# Side-chain variants of a minibinder against an Oleaceae NAC domain-containing protein

A tyrosine in a loop near the N-terminus marked the site on the target, a NAC domain-containing protein from Oleaceae. Beside it lay a stretch of backbone open to hydrogen bonding, a helix bearing a glutamate, and a second loop rich in proline and aliphatic residues.

Target sequence: MGSQYGHIIDLPIGYRFVPKDEELMEFYLAKKVRNGPIPLDVIKDVDAGEIYSKHPKTLVENVCDHEKSWYFFTHKNDGDVEEEKKTIRIVGDGIGFWRGLLVEDLIYNSNGDVFAFKTHWRYFEGPIIKGKRTNWTMEEYRLRNNASTSSNGNDQQAMEWVLVRMKKGRVYDCLF

Starting design, a 63-residue minibinder: PLPVEILEVILTPNDDGSVDIRVRFRNGNKVLPLIARVDKPEEAEAKIKAMADVAARILDRVN

A model of the two together, with the target as the first chain:
Amino acid sequence: MGSQYGHIIDLPIGYRFVPKDEELMEFYLAKKVRNGPIPLDVIKDVDAGEIYSKHPKTLVENVCDHEKSWYFFTHKNDGDVEEEKKTIRIVGDGIGFWRGLLVEDLIYNSNGDVFAFKTHWRYFEGPIIKGKRTNWTMEEYRLRNNASTSSNGNDQQAMEWVLVRMKKGRVYDCLF
Amino acid sequence: PLPVEILEVILTPNDDGSVDIRVRFRNGNKVLPLIARVDKPEEAEAKIKAMADVAARILDRVN
């Protein structure tokens, strides 16, 4: 077991894991939530504290330079409801921060029903006032049925699994 | 290793003559979409077979 996060399993050079949003939700996140079968070690579990403790490049640094997307599962607790409304998430002791877009993308199942949501984040280096935009972005996926509101006797459903797709874009993506 | 099902194959030519090969593999309830590239279109069939061998190993594992 390597110490690297988001590393997809030992794919040969030139192979990439390229799921669509609906494939990620149906065959990975939904299965994760229901303890169903998913391909082993394709998407690793990472503690949320680890994701926000270091620069994204350091989090995924053992991945090949041509790999552009890295995938993690992580938990959000009930206390994270208030943090889900934040548009800023500080990294480390202020070495950088993620800035989120307020608009969520809707993800539909084969019946045409909304069954998941995707939020978008961009990483900035340095302090909030003088942050420098980078080409690192993150997409967070959550199932509609895993809403943050708890129901009595269903604490497992109150703990929300989230899938994170971390991406490194090209230089012109930095204009965003 | 057990054979995998191929649910979808998409070949996308690139400007330099290479071809991107996207294949969606399945084993039971598990799905693994992979992409790879070949330098020449005639190499695609052999590459898809190699991709299937890789997918079979990955999908044969369980949680």

All structures and binding outcomes described here were computed, and none was measured.

In the starting design, strand 3 of the binder paired with the backbone of target R16 and V18, while the binder helix lay against target Y15 and P12. Each variant was made from the best design so far and compared with it. Edited positions always belong to the binder.

## E8V and I35F

E8, on strand 1, sat near the like charge of target E23. I35, on strand 3, rested against target R16 and V18 and formed a backbone hydrogen bond with R16. In the E8V/I35F variant, predicted recognition of the target was better, and both edits were carried forward.

V8 made no lasting target contact, and F35 kept the interactions of the isoleucine. Among other changes, binder R61 gained a salt bridge to target D10, while binder L34, K47 and I58 lost packing contacts. Relief of charge repulsion may have helped, but the effects of the two edits were not separated.

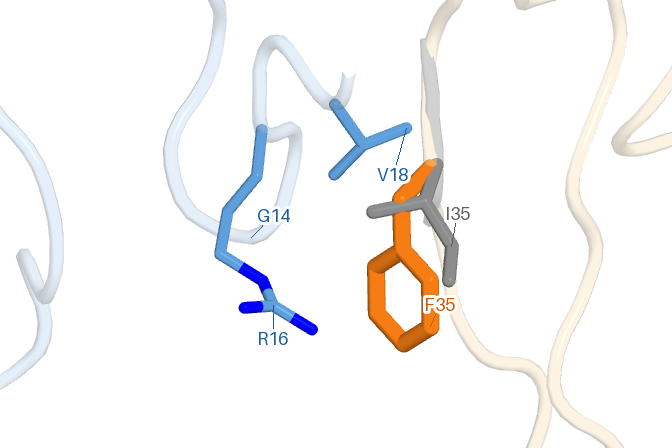
I35F beside target G14, R16 and V18, with the old side chain in gray, the new one in orange and target residues in blue. Dashes in these pictures mark polar contacts in a single prediction; some don't hold up in repeat predictions, and the text doesn't count them.

## L34Y and A50K

L34, on strand 3, grazed target L11 and the segment from Y15 to V18, while A50, on the helix, just reached target Y15. According to the structural model, L34Y with A50K greatly decreased binding.

The variant could not be placed reliably on the target. A bulky ring or a new charge may have disturbed this largely nonpolar region, although neither edit could be blamed alone.

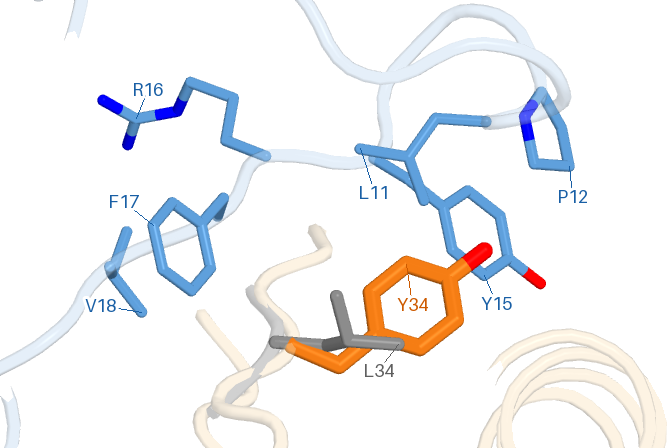
L34Y overlaid on the earlier design's pose, with target L11, P12, Y15, R16, F17 and V18.

## A36L and V54L

A36, on strand 3, made marginal contact with target G14, and V54, on the helix, sat against target P12 and Y15. The A36L/V54L pair was predicted to underperform the best design so far by a wide margin.

No dependable binding arrangement emerged. Both edits added nonpolar bulk, but the contacts did not reveal why the combination fared poorly.

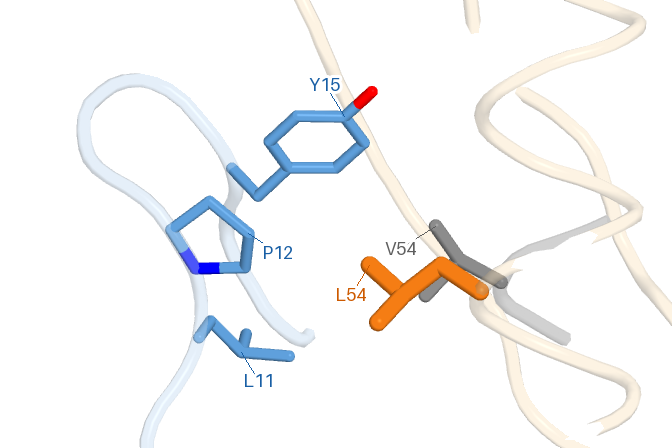
V54L with target L11, P12 and Y15.

## K30G

K30, on strand 3, lay across target P37, I38 and P39. In the model, the K30G variant looked like a better binder than the best design so far, and the edit was kept.

G30 only brushed target K31. Binder R61 gained a backbone hydrogen bond with target L40 and lost its salt bridge to D10, while binder V62 met target I38 and binder L34 regained target L11. Removing the lysine may have let the binder's C-terminal tail settle along the proline-rich loop.

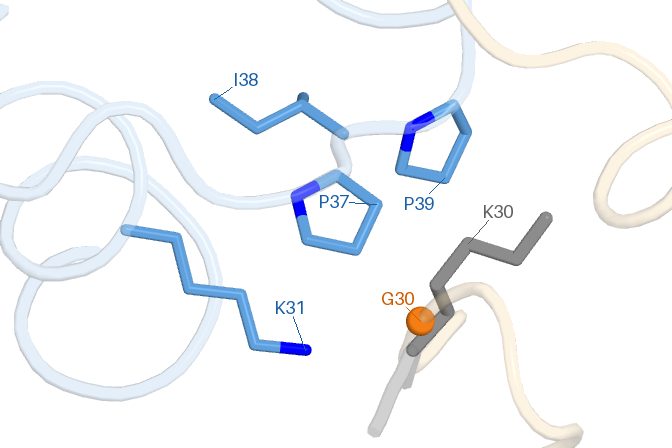
K30G with target K31, P37, I38 and P39.

## K47W

K47, on the helix, had only slight contact with target Y15. In the K47W variant, computed recognition of the target was essentially unchanged, and lysine was retained.

W47 leaned on target Y15 and hydrogen-bonded to the backbone of I13. The binder shifted, gaining a salt bridge from its R22 to target E23 but bringing R22 near the like charge of target K20 and losing the hydrogen bond from its V31 to target Y28. Gains and losses plausibly cancelled.

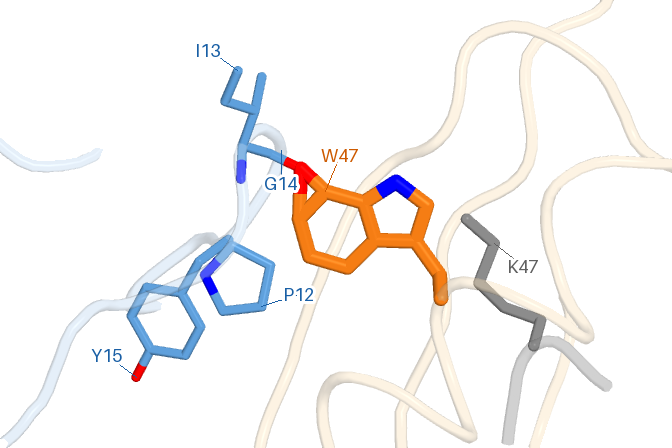
K47W with target P12, I13, G14 and Y15.

## F35Q

F35 covered target R16 and V18 and shared a backbone hydrogen bond with R16. According to the structural model, F35Q left binding about the same, so phenylalanine stayed.

Q35 kept the backbone bond and the contact with target V18, but no longer lay against R16. An aromatic ring therefore seemed dispensable here.

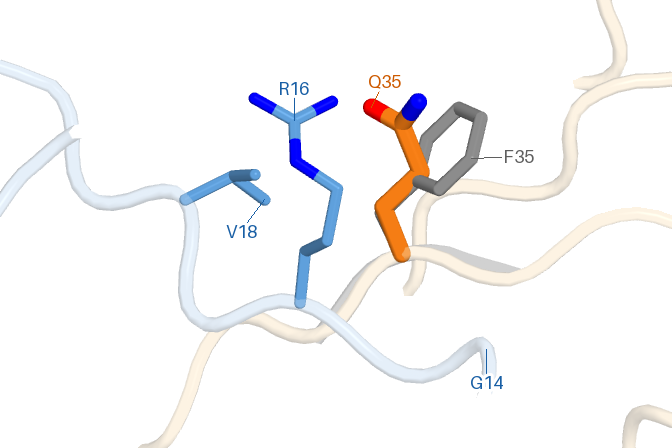
F35Q with target G14, R16 and V18.

## L59W

L59, near the end of the helix, contacted target P39. L59W was predicted to fall far short of the best design so far.

W59 met target L40 instead, and the tail lost both the backbone bond from binder R61 to target L40 and the contact of binder V62 with target I38. The large indole probably displaced the tail from the loop.

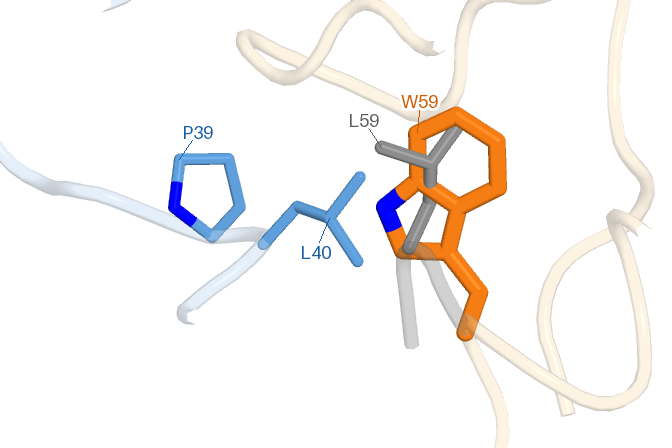
L59W with target P39 and L40.

## M51K

M51, in the middle of the helix, rested on target Y15. In the prediction, the M51K variant looked like a much worse binder than the best design so far.

The model found no convincing placement for it. Methionine offers a flexible, uncharged surface to an aromatic ring, whereas a partly buried lysine would likely pay a cost for shedding water.

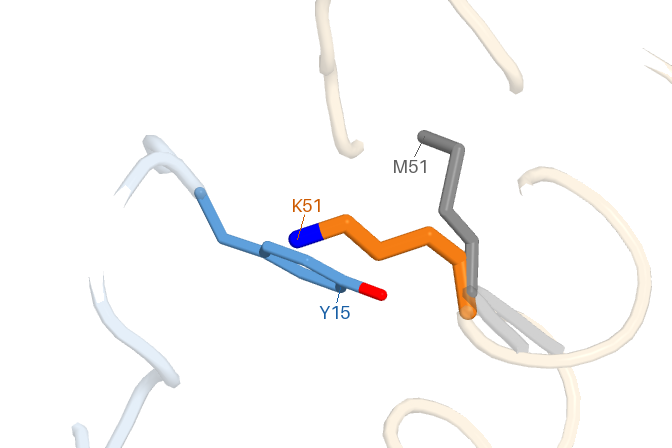
M51K overlaid on the earlier design's pose, with target Y15.

## P33S

P33, on strand 3, touched target F17, V18, P19 and E23 and made a backbone hydrogen bond with V18. In the P33S variant, modelled recognition of the target was better, and the edit was carried forward.

S33 preserved the bond and packing with target V18 and added a hydrogen bond to target E23, which binder V31 now also touched. Unlike proline, serine can donate a hydrogen bond to a carboxylate, and this may have outweighed the lost nonpolar contact.

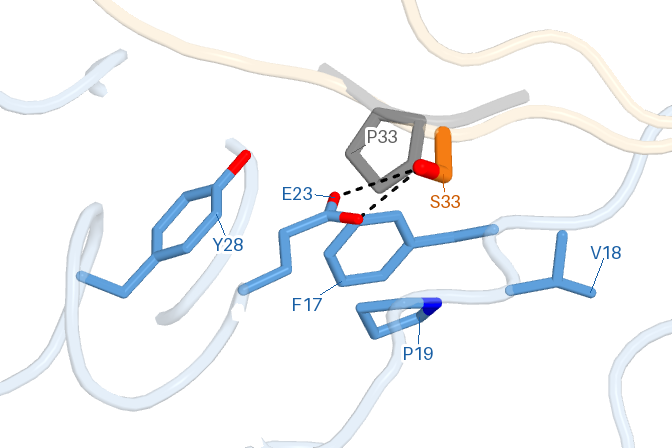
P33S with target F17, V18, P19, E23 and Y28.

## V54F

V54 faced target P12 and Y15 from the helix. According to the structural model, V54F left binding largely unaffected, and it was not adopted.

F54 kept those contacts and extended to target I9, D10 and L11, while binder L34 lost its hold on L11. The ring may have mainly taken over surface that the binder already covered.

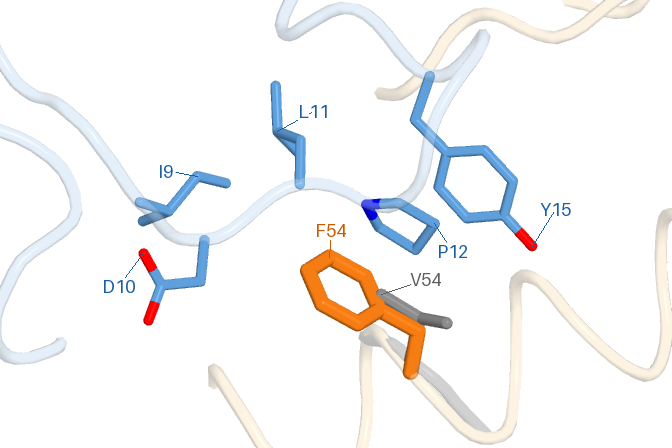
V54F with target I9, D10, L11, P12 and Y15.

## F35H

In the design now carrying S33, F35 still lay over target R16 and V18, with its backbone bonded to R16. F35H was computed to underperform the best design so far severely.

Its position on the target was uncertain. Because glutamine had been tolerated, albeit before P33S, polarity alone was an unlikely cause, and the contacts left the result unexplained.

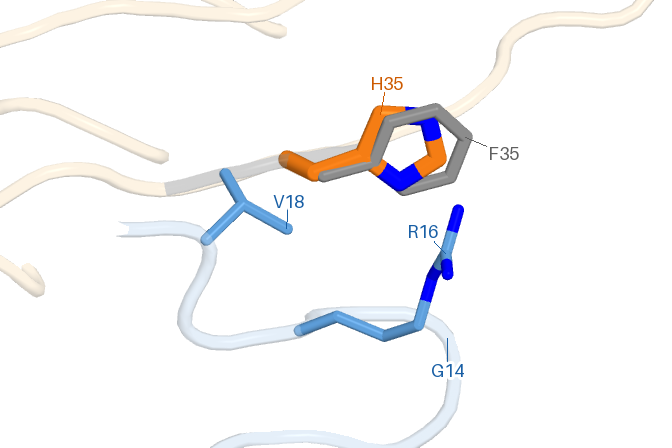
F35H overlaid on the earlier design's pose, with target G14, R16 and V18.

## L34V and M51F

L34 reached target L11 from strand 3, and M51 met target Y15 from the helix. As modelled, the L34V/M51F variant looked like a far weaker binder than the best design so far.

No trustworthy complex was obtained. Both replacements were nonpolar, which suggested that shape mattered at one or both positions.

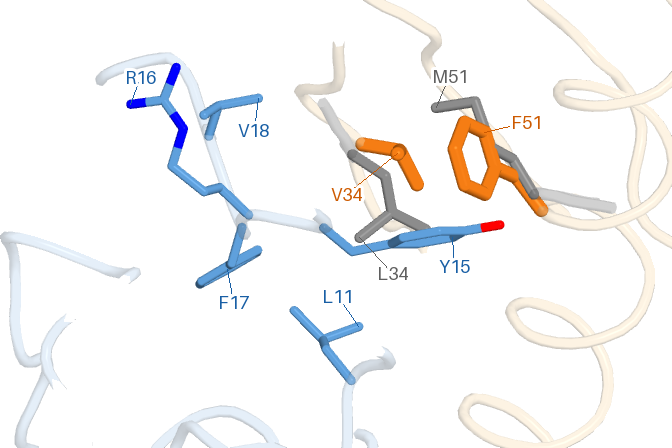
L34V and M51F overlaid on the earlier design's pose, with target L11, Y15, R16, F17 and V18.

## L32Y

L32, on strand 3, nestled against target F17. In the L32Y variant, predicted recognition of the target was much poorer.

The binder could not be positioned with confidence. A longer, rigid side chain ending in a hydroxyl probably did not suit the nonpolar space beside target F17.

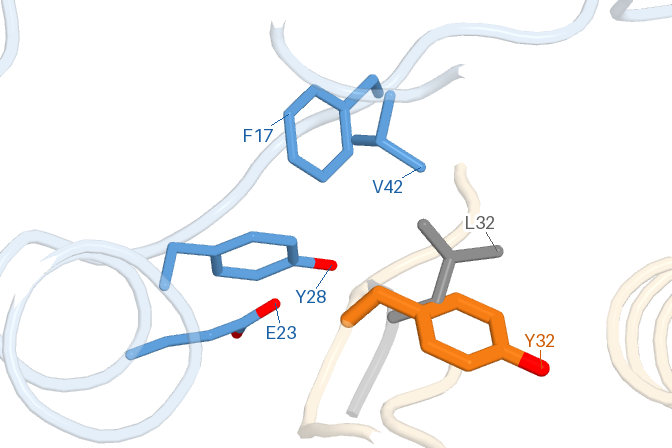
L32Y overlaid on the earlier design's pose, with target F17, E23, Y28 and V42.

## V62L

V62, in the tail, sat on target P37 and I38. According to the structural model, V62L decreased binding.

L62 gave up that packing and only skimmed target Y28, P39 and L40. The shorter, β-branched valine apparently fitted the loop more closely.

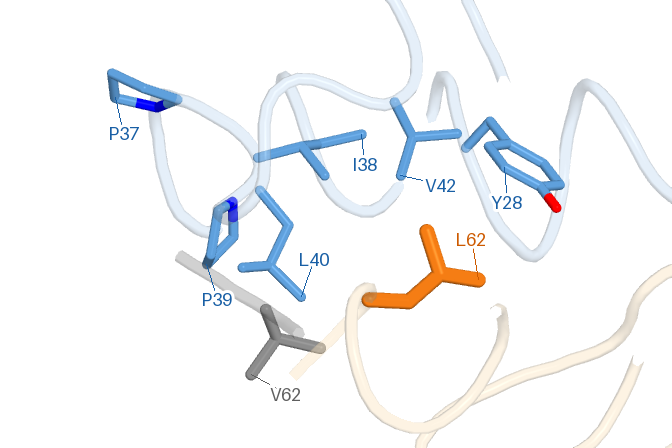
V62L with target Y28, P37, I38, P39, L40 and V42.

## N63A

N63, the binder's C-terminal residue, hydrogen-bonded to the backbone of target I38 through both its main chain and its side chain. N63A roughly matched the best design so far in predicted binding and was not kept.

A63 retained the main-chain bond. The side-chain bond thus appeared to add little, perhaps because water competes well at a chain end.

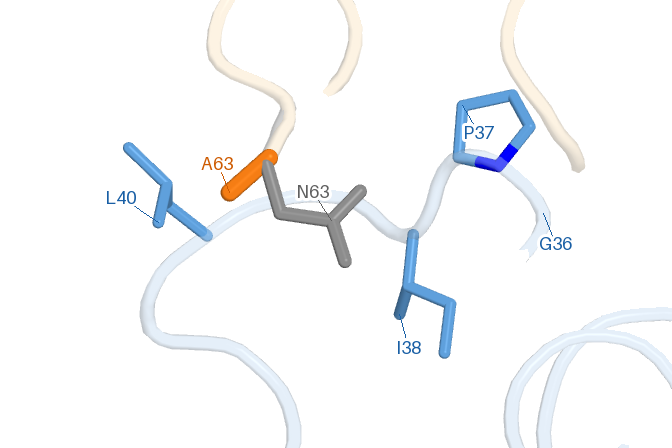
N63A with target G36, P37, I38 and L40.

## F35G and V62N

F35 bonded to the backbone of target R16 and covered R16 and V18, while V62 contacted target P37 and I38. In the model, the F35G/V62N variant looked like a worse binder than the best design so far.

G35 kept only the backbone bond, and N62 lay against target L40. Binder R61 and N63 lost their backbone bonds to target L40 and I38, and binder A36 left target Y15. Reduced packing on the strand, a loosened tail or both could have been responsible.

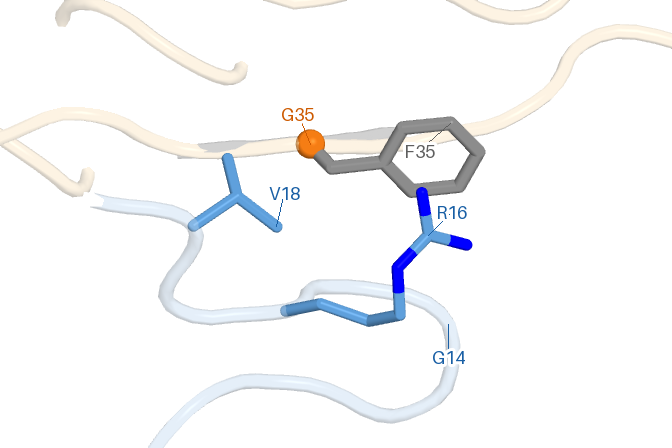
F35G with target G14, R16 and V18.

## A36Y

A36, on strand 3, by now rested against target Y15. In the A36Y variant, computed recognition of the target was intact but no better, so alanine remained.

Y36 contacted target G14 as well as Y15, and binder L34 also reached Y15. The position seemed to have room for a ring without rewarding it.

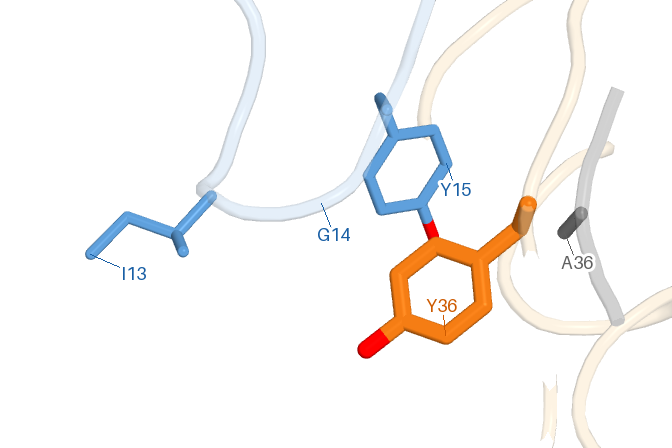
A36Y with target I13, G14 and Y15.

## A50L

A50, on the helix, lay at the fringe of target Y15. According to the structural model, A50L had no appreciable effect on binding, and it was set aside.

L50 likewise made only glancing contact with target Y15, and binder R61 lost a salt bridge to target D41. The extra carbons probably lay mostly outside the interface.

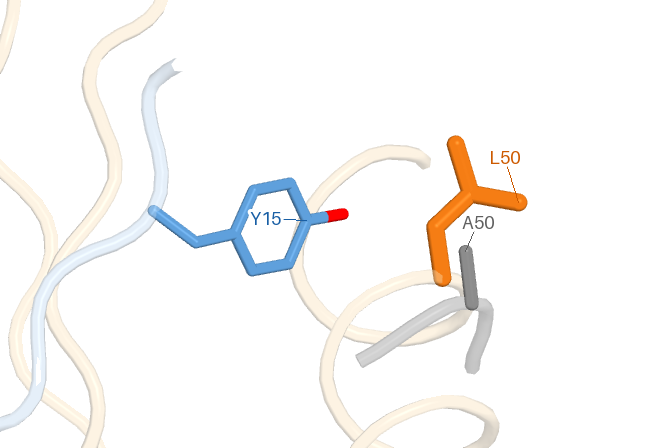
A50L with target Y15.

## A36I

The small side chain of A36 abutted target Y15. A36I was predicted to perform on a par with the best design so far and was not carried forward.

I36 touched target G14 and Y15, and binder V8, I10 and R22 picked up the target's C-terminal F176. As with tyrosine, the added contacts appeared to contribute little.

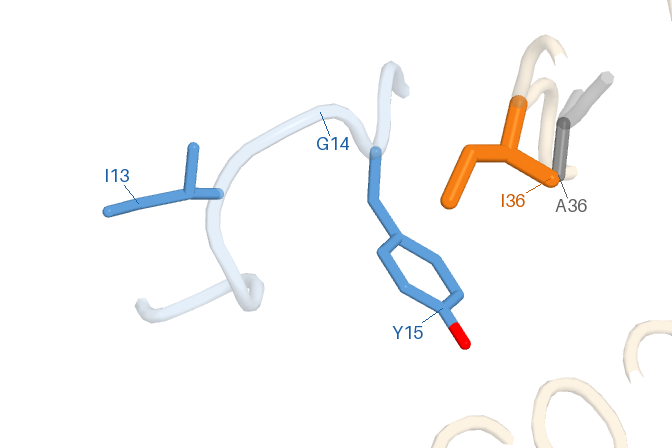
A36I with target I13, G14 and Y15.

## E8V, K30G, P33S and I35F combined

The best design overall carried E8V, K30G, P33S and I35F. It was predicted to bind far better than the starting design, and its interface was modelled with confidence.

Final sequence: PLPVEILVVILTPNDDGSVDIRVRFRNGNGVLSLFARVDKPEEAEAKIKAMADVAARILDRVN

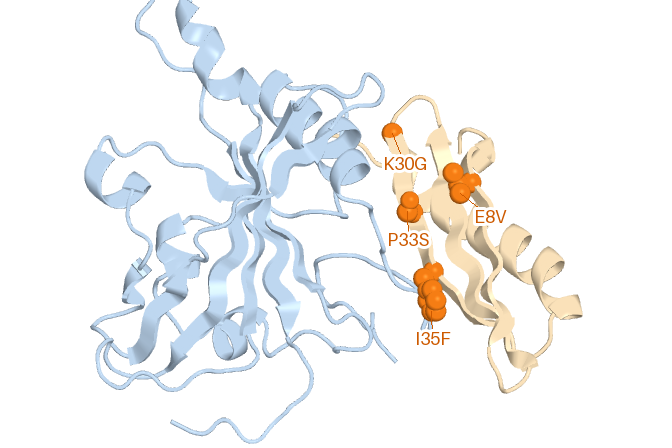
The whole final complex, with the target in pale blue, the binder in pale orange and the side chains that differ from the start as orange spheres.

The predictions favored a binder strand paired with target V18 and R16 through the backbone at positions 33 and 35. Around target E23, they favored serine as a hydrogen-bond donor at binder position 33, alongside the salt bridge from binder R24. A neutral residue at position 8 may also have helped, though it was tested only with I35F. Position 35 accepted phenylalanine or glutamine, but not histidine.

The main nonpolar contacts came from binder L32 on target F17, binder L34 on target L11, and binder A36, M51 and V54 around target Y15. At the target's proline-rich loop, the preferred binder had glycine at 30, leucine at 59 and valine at 62, with the backbone of positions 61 and 63 bonded to target L40 and I38.

Larger side chains introduced singly at binder positions 36, 47, 50 or 54 brought no predicted gain. The predictions argued against tyrosine at 32, lysine at 51, and added bulk at 59 or 62 that disturbed the tail. They also disfavored L34Y/A50K, A36L/V54L, L34V/M51F and F35G/V62N, whose edits were assessed only as pairs.